# Side-chain choices for an antibody Fv against a DUF3269 family protein

The target is a DUF3269 family protein: MGLLDKYELYNSEGKKMFTVIPGKEINTLLGMPHTPFVNQEHKLTDSELRQFKAAHDLKLEEELGMQLSIFDF

The starting Fv, with each chain numbered sequentially: VH: QVQLQESGAGLVKPSETLSLTCGVAGGSIRSYSWSWIRQPPGKGLEWIGEIDHDGSALYNPSLKSRVTISVDTSKSQFSLKLSSVTAADTAVYYCARVNDDLSRGDIIDYWGQGTLVTVSS VL: DIQMTQSPSILSASVGDRVTITCRASQSIMDGLAWYQQKPGKAPTLVIYDASIKFSGVPSRFSGTESGTEFTLTISSLQPDDFATYYCQQNLLIPYTFGQGTKLEIK

Co-folded model of the target and the binder:
Amino acid sequence: MGLLDKYELYNSEGKKMFTVIPGKEINTLLGMPHTPFVNQEHKLTDSELRQFKAAHDLKLEEELGMQLSIFDF
Amino acid sequence: QVQLQESGAGLVKPSETLSLTCGVAGGSIRSYSWSWIRQPPGKGLEWIGEIDHDGSALYNPSLKSRVTISVDTSKSQFSLKLSSVTAADTAVYYCARVNDDLSRGDIIDYWGQGTLVTVSS
Amino acid sequence: DIQMTQSPSILSASVGDRVTITCRASQSIMDGLAWYQQKPGKAPTLVIYDASIKFSGVPSRFSGTESGTEFTLTISSLQPDDFATYYCQQNLLIPYTFGQGTKLEIK
């Protein structure tokens, strides 16, 4: 199930940084080649994944190009 | 259609540096990563390494401090240097294109013809 | 490093046969597997990527499947053009590694 639902995380410049394989309780993150994360594997809960994304400024594909506008306040 | 062509000396003396260049035609060098793979005569394939267009290289640890891969986007070329060669480095050397758009992984989708490099006195 | 072990090393078959070549990874590689075809004196050419997806221009008689760490290339009706050596390759972890090859010969 998780392999068919895999998705990517990107840095702010749009470069793929991780492939994510979601699981029931644990997500597996695989670091992409040509990144600082090459050959890394992380097993993270949803909460840990949110913290990891924030710490490394990682985004879903649909989040690329989003910016905080002054009109959002 | 992309075309890849290896060039360089076909005979290299032991302890010297093997040096090859791959010319890339019919496609943008900036859109892909680029790899070297070798095949000793009558044997299997060994991945040497790859380089992206920004110059970030990844190498097979088995060849670690002896290998350097470089890219020159202005010349549409990338290169291989393998230092301190021995007879074990005799192989057909292939350059190849790495496509990351077909899949989430690196896919070697097109190969050059290969060039034999013999290490001999 | 991930070892890829192919079987058989040599497979003799006739035109029209259904043939199966297997490749086993020493650890999980998910669907990170490609199959290559190599004819004598020529470079390898991509047949299958992501374990089961045919590359552009590859005939429909080629297919790939996976079960755990075991991967299979099948040619449903062998044609003269299919006699070659086949290699699997994992692309999940650096260094990427190839199987030792399966030579498919005419019987």

All structures and outcomes here are computed rather than measured, with each change in binding reflecting how a structure prediction model rates that mutant's interface.

## Around the target's P33–H34 loop

The first mutant, VL Y96F in CDR-L3, scores below the starting design. The tyrosine only grazes target P33, and phenylalanine differs from it just by the missing hydroxyl. The mutant cannot be placed reliably in the model, so the contacts do not explain the loss. The starting design remains the reference, meaning the best design so far, on which each new mutation is made.

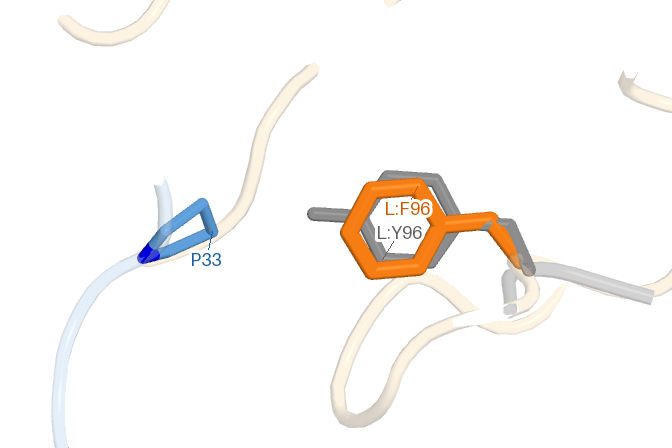
VL Y96F beside target P33, with the old side chain in gray, the new one in orange and the target in blue. Here and below, any dashes link polar atoms that lie close in one sampled model; only those that persist from model to model count as bonds in the text.

VH L58G, in CDR-H2, is strongly disfavored by the calculation. The leucine rests against target P33 and H34, offering a nonpolar surface to both rings. Glycine has no side chain to do this and also makes the backbone more flexible. Lost packing is the likely cause, although the mutant's modelled arrangement is too uncertain to confirm it. Leucine stays.

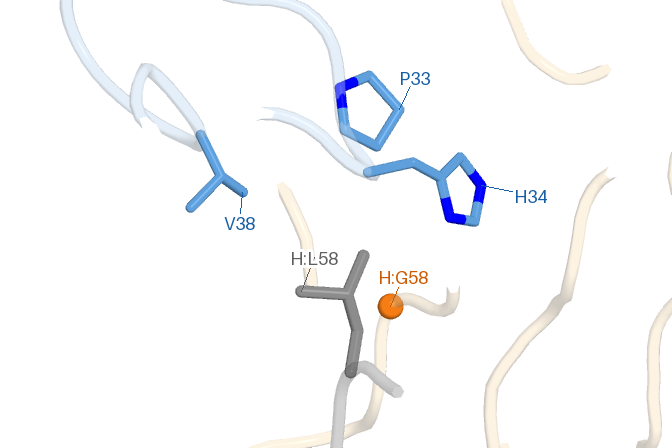
VH L58G with target P33, H34 and V38.

For VH D106E in CDR-H3, the predicted effect is positive. Aspartate hardly reaches target P33, whereas glutamate settles against it. Both carry a negative charge, so the gain probably comes from the extra methylene group, which adds reach and a little nonpolar surface next to the proline ring. This mutant becomes the reference.

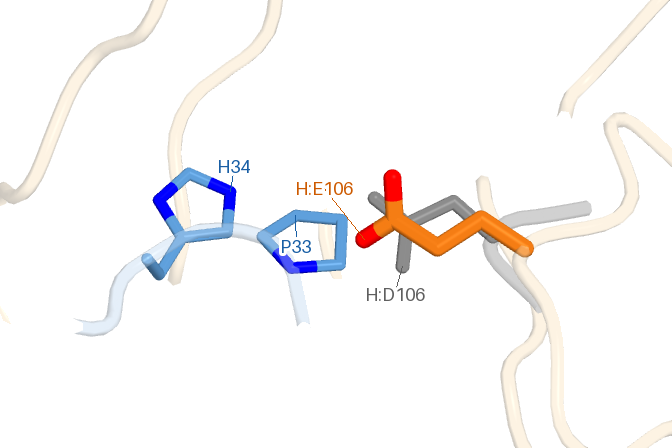
VH D106E near target P33 and H34.

VH S33Y, in CDR-H1, is computed to be unfavorable. The serine makes only glancing contact with target H34. Tyrosine lies against that histidine, but VH D52 loses its own packing there. The large ring may be competing for space around a residue that CDR-H2 already surrounds, so that a new contact comes at the expense of an old one. The mutation is not kept.

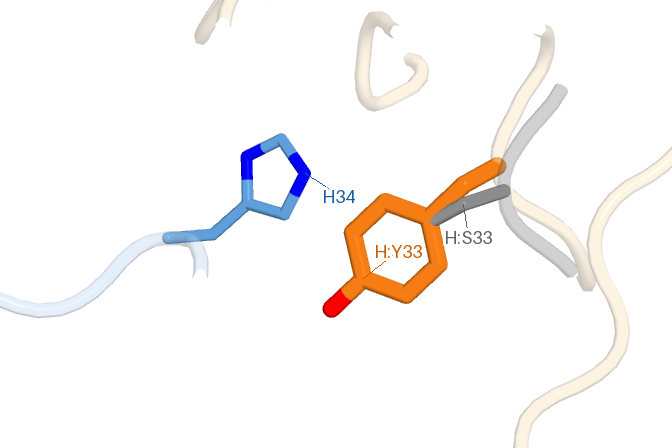
VH S33Y next to target H34.

## CDR-L3 at target N39 and E41

VL L93R scores about level with the reference. Leucine sits against target N39, while arginine hydrogen-bonds to the N39 backbone and forms a salt bridge with target E41. Elsewhere, VH R104 comes close to the similarly charged target K6. Polar groups must shed water to pair up, so the new bonds may do little more than repay that cost. The reference keeps its leucine.

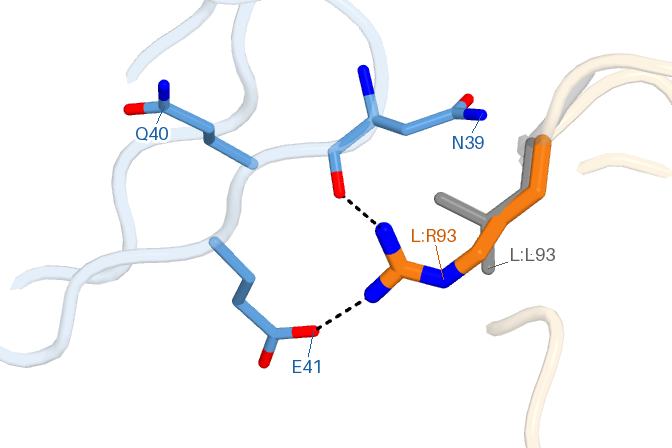
VL L93R with target N39, Q40 and E41.

## The VH residues flanking target H34

The calculation is indifferent to VH D52L in CDR-H2. Leucine lies against target H34 as aspartate does, which suggests that this contact does not depend on a negative charge. The salt bridge between VH R104 and target E8 also disappears in this mutant, with no evident net penalty. Aspartate is retained.

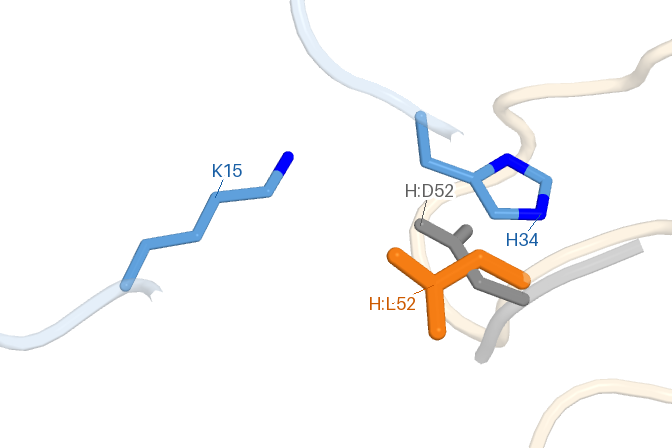
VH D52L with target K15 and H34.

VH S33H has a neutral predicted effect. Histidine turns the serine's marginal contact with target H34 into fuller packing and, unlike tyrosine, leaves the VH D52 contact intact. That difference may be why the smaller ring is tolerated. Neither ring improves on serine, however, and serine stays.

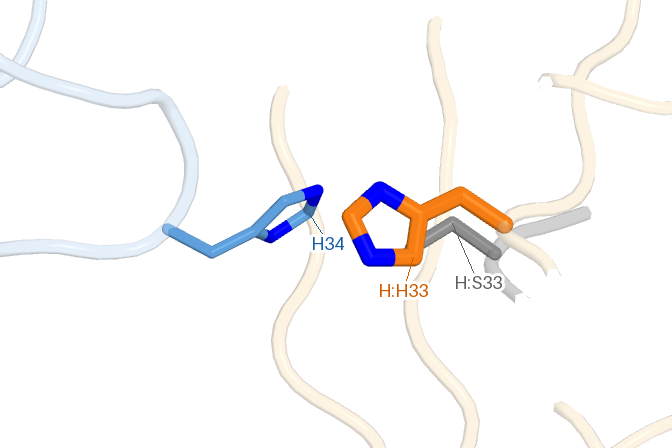
VH S33H beside target H34.

With VH D52T, the design again scores about the same as the reference. Threonine takes over the aspartate's contact with target H34. An acidic, a hydrophobic and a small polar side chain thus fare alike here, so the position seems to supply a contact surface without demanding a particular chemistry. The reference is unchanged.

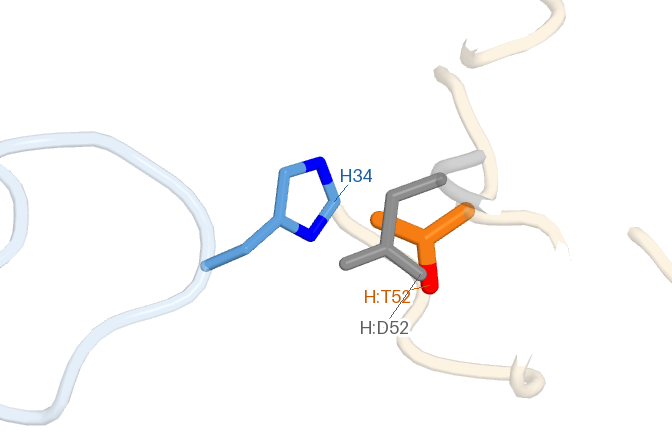
VH D52T next to target H34.

## CDR-H3 at target E8, K16 and T19

VH R104S is favored by the calculation. The arginine lies along target K6 and E8, forms a salt bridge with E8 and makes a backbone hydrogen bond to target T19. Serine gives up the salt bridge, fits against E8 and T19, and makes a backbone hydrogen bond to target K16. Its neighbor VH S103 gains a backbone hydrogen bond to K16 as well.

A plausible reading is that the small side chain lets the loop sit in a better position for main-chain bonding. It also removes a positive charge from the vicinity of target K6, which may have been offsetting the attraction to E8. The new reference carries VH R104S together with VH D106E.

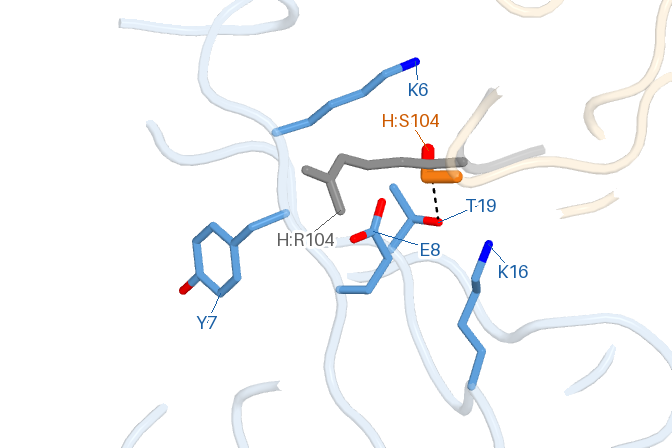
VH R104S among target K6, Y7, E8, K16 and T19.

## VL across the target's strands and the N39 loop

VL M30Y, in CDR-L1, scores above the reference. Methionine makes nonpolar contacts with target L3, I21 and L30. Tyrosine lets go of target L3 but keeps I21 and L30, extends over target E41, and hydrogen-bonds to E41 and K43.

These target strands present hydrophobic side chains right beside charged ones. Tyrosine appears well suited to such a boundary, since its ring can cover the nonpolar part while its hydroxyl can both donate and accept hydrogen bonds. The mutation joins the two VH changes in the reference.

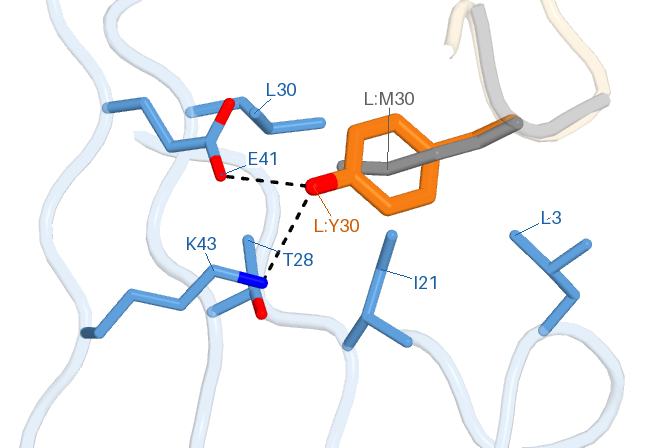
VL M30Y with target L3, I21, T28, L30, E41 and K43.

VL L93S is neither favored nor disfavored. The leucine's packing against target N39 dwindles to a light touch with serine, while VL Y30 picks up a contact with target T28. Either the leucine contributes little or the added contact makes up for it, and this mutant cannot separate the two possibilities. It is not carried forward.

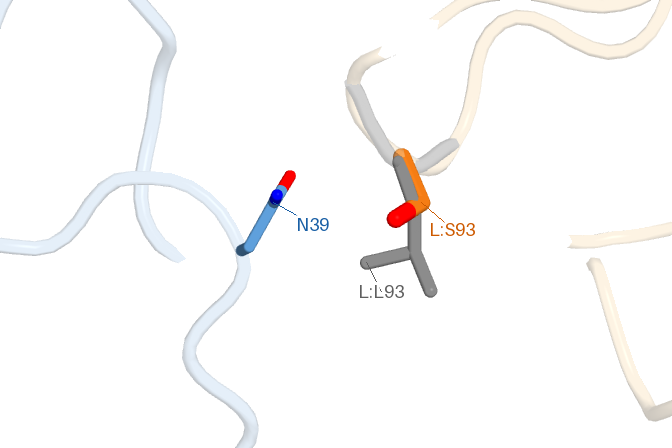
VL L93S beside target N39.

VL L93R, now made on a reference containing VH S104 and VL Y30, is once more computed to be neutral. This time arginine preserves the packing against target N39 while adding the hydrogen bond to its backbone and the salt bridge to target E41. Since leucine, serine and arginine all perform similarly, the side chain here probably has little influence, however attractive its contacts look. Leucine remains.

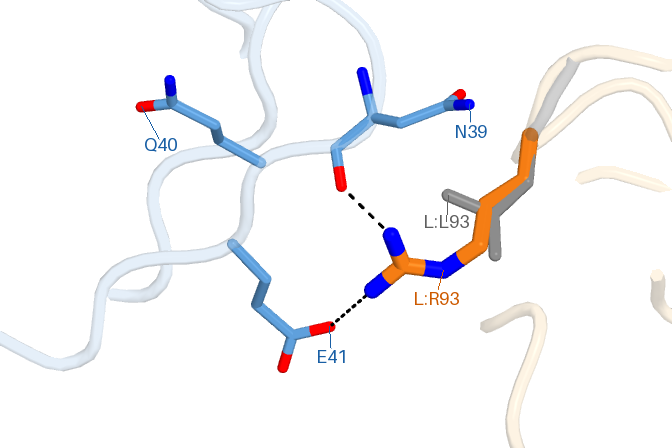
VL L93R alongside target N39, Q40 and E41.

## Contacts with the target's N39 and K16 loops

VL I94V, in CDR-L3, leaves the prediction essentially unchanged. Isoleucine makes a backbone hydrogen bond to target N39, and valine makes the same bond. Both are β-branched and prefer similar main-chain conformations, so removing a carbon presumably leaves the bonding geometry alone. The reference keeps isoleucine.

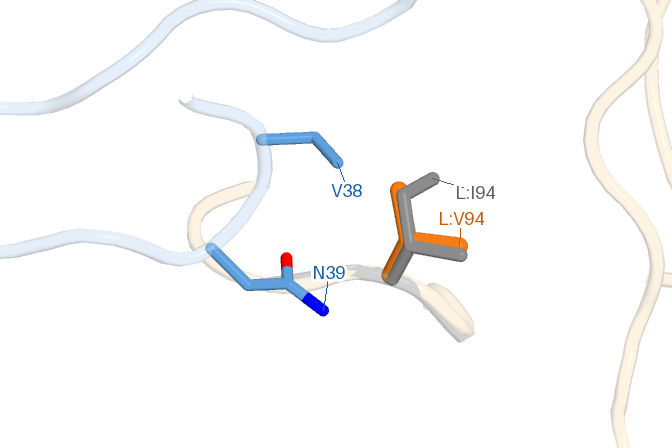
VL I94V with target V38 and N39.

In CDR-H3, VH D100S scores on a par with the reference. The backbone hydrogen bond to target K16 is present before and after. An aspartate near a lysine might suggest a salt bridge, but the modelled interaction runs through the main chain, which likely explains why the charge is dispensable. The mutation is not adopted.

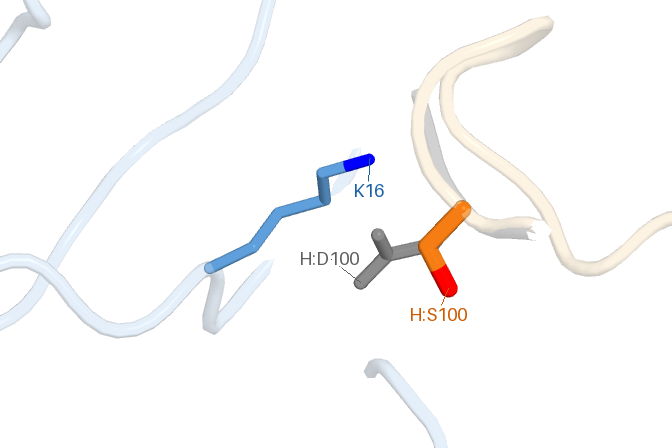
VH D100S next to target K16.

## The surface around target L30

The predicted effect of VL Y30G is strongly negative. Tyrosine covers target I21, L30 and E41 and hydrogen-bonds to E41 and K43, whereas glycine holds no consistent contact with the target. Neighboring VL D31 gains packing against target K6, but this evidently falls far short of compensating. The order at this position, tyrosine above methionine and glycine far below tyrosine, fits a site that rewards nonpolar bulk and rewards it further when it has a polar tip. Tyrosine stays.

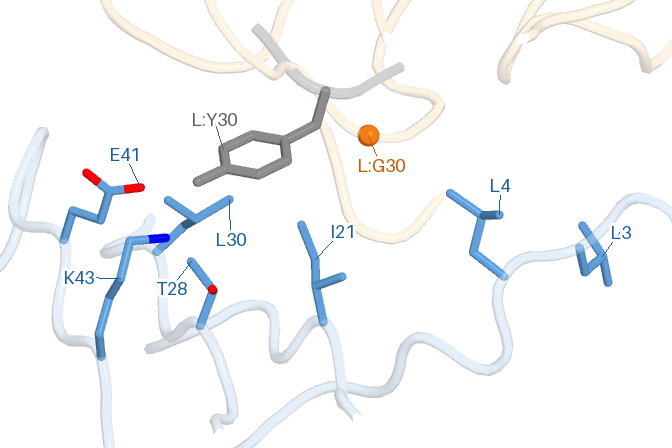
VL Y30G with target L3, L4, I21, T28, L30, E41 and K43.

VL L92A, in CDR-L3, makes no appreciable difference to the calculation. Leucine leans on target L30, and alanine has no stable contact with the target, while VL I94 gains packing against target V38. That new contact may compensate, or VL Y30 may already cover target L30 well enough to make the leucine secondary. The reference stands.

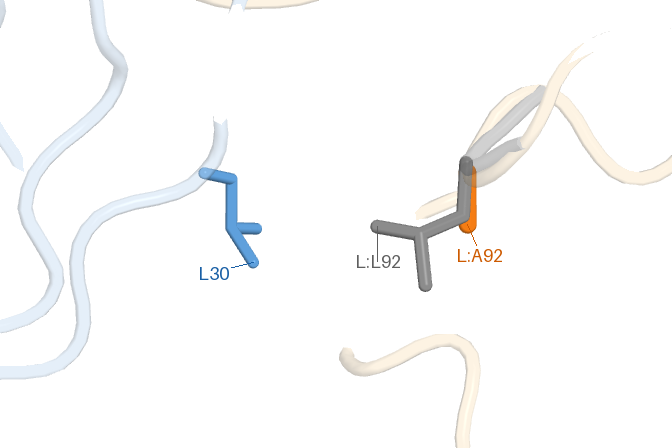
VL L92A beside target L30.

## The whole interface

The best design combines VH R104S, VH D106E and VL M30Y. It scores far above the starting Fv, and its interface is predicted with confidence.

Its sequence is: VH: QVQLQESGAGLVKPSETLSLTCGVAGGSIRSYSWSWIRQPPGKGLEWIGEIDHDGSALYNPSLKSRVTISVDTSKSQFSLKLSSVTAADTAVYYCARVNDDLSSGEIIDYWGQGTLVTVSS VL: DIQMTQSPSILSASVGDRVTITCRASQSIYDGLAWYQQKPGKAPTLVIYDASIKFSGVPSRFSGTESGTEFTLTISSLQPDDFATYYCQQNLLIPYTFGQGTKLEIK

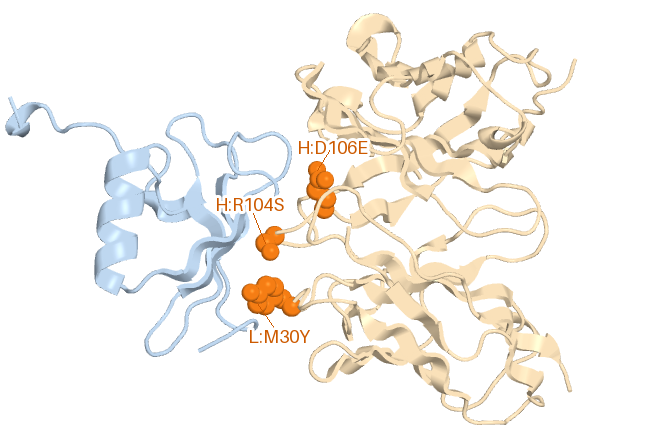
The final complex, with the target in pale blue, the Fv in pale orange and the side chains from VH R104S, VH D106E and VL M30Y as orange spheres.

On the target's strands, the predictions favor a large side chain with a polar tip at VL 30. Tyrosine is the best of those tried, spanning hydrophobic target I21 and L30 and reaching charged E41 and K43. Nearby, VL D31 and VL D50 form salt bridges with target K6 in the final model, though no mutant tests their importance.

At the target's P33–H34 loop, the calculation prefers leucine to glycine at VH 58 and the longer glutamate to aspartate at VH 106, both consistent with a need for packing against the proline. It also prefers tyrosine to phenylalanine at VL 96, for reasons the contacts leave open. VH E50 and VH S56 supply hydrogen bonds to target H34 and are untested. Near target E8, K16 and T19, the favored residue at VH 104 is a small, uncharged serine, which hydrogen-bonds to T19 in the final model while the CDR-H3 backbone engages K16.

VH 52, VH 100 and VL 92 to 94 tolerate the substitutions tried without gaining from them, even when a salt bridge is added. The predictions argue against tyrosine at VH 33, arginine at VH 104 and removal of the VL Y96 hydroxyl, and most strongly against cutting VH 58 or VL 30 down to glycine.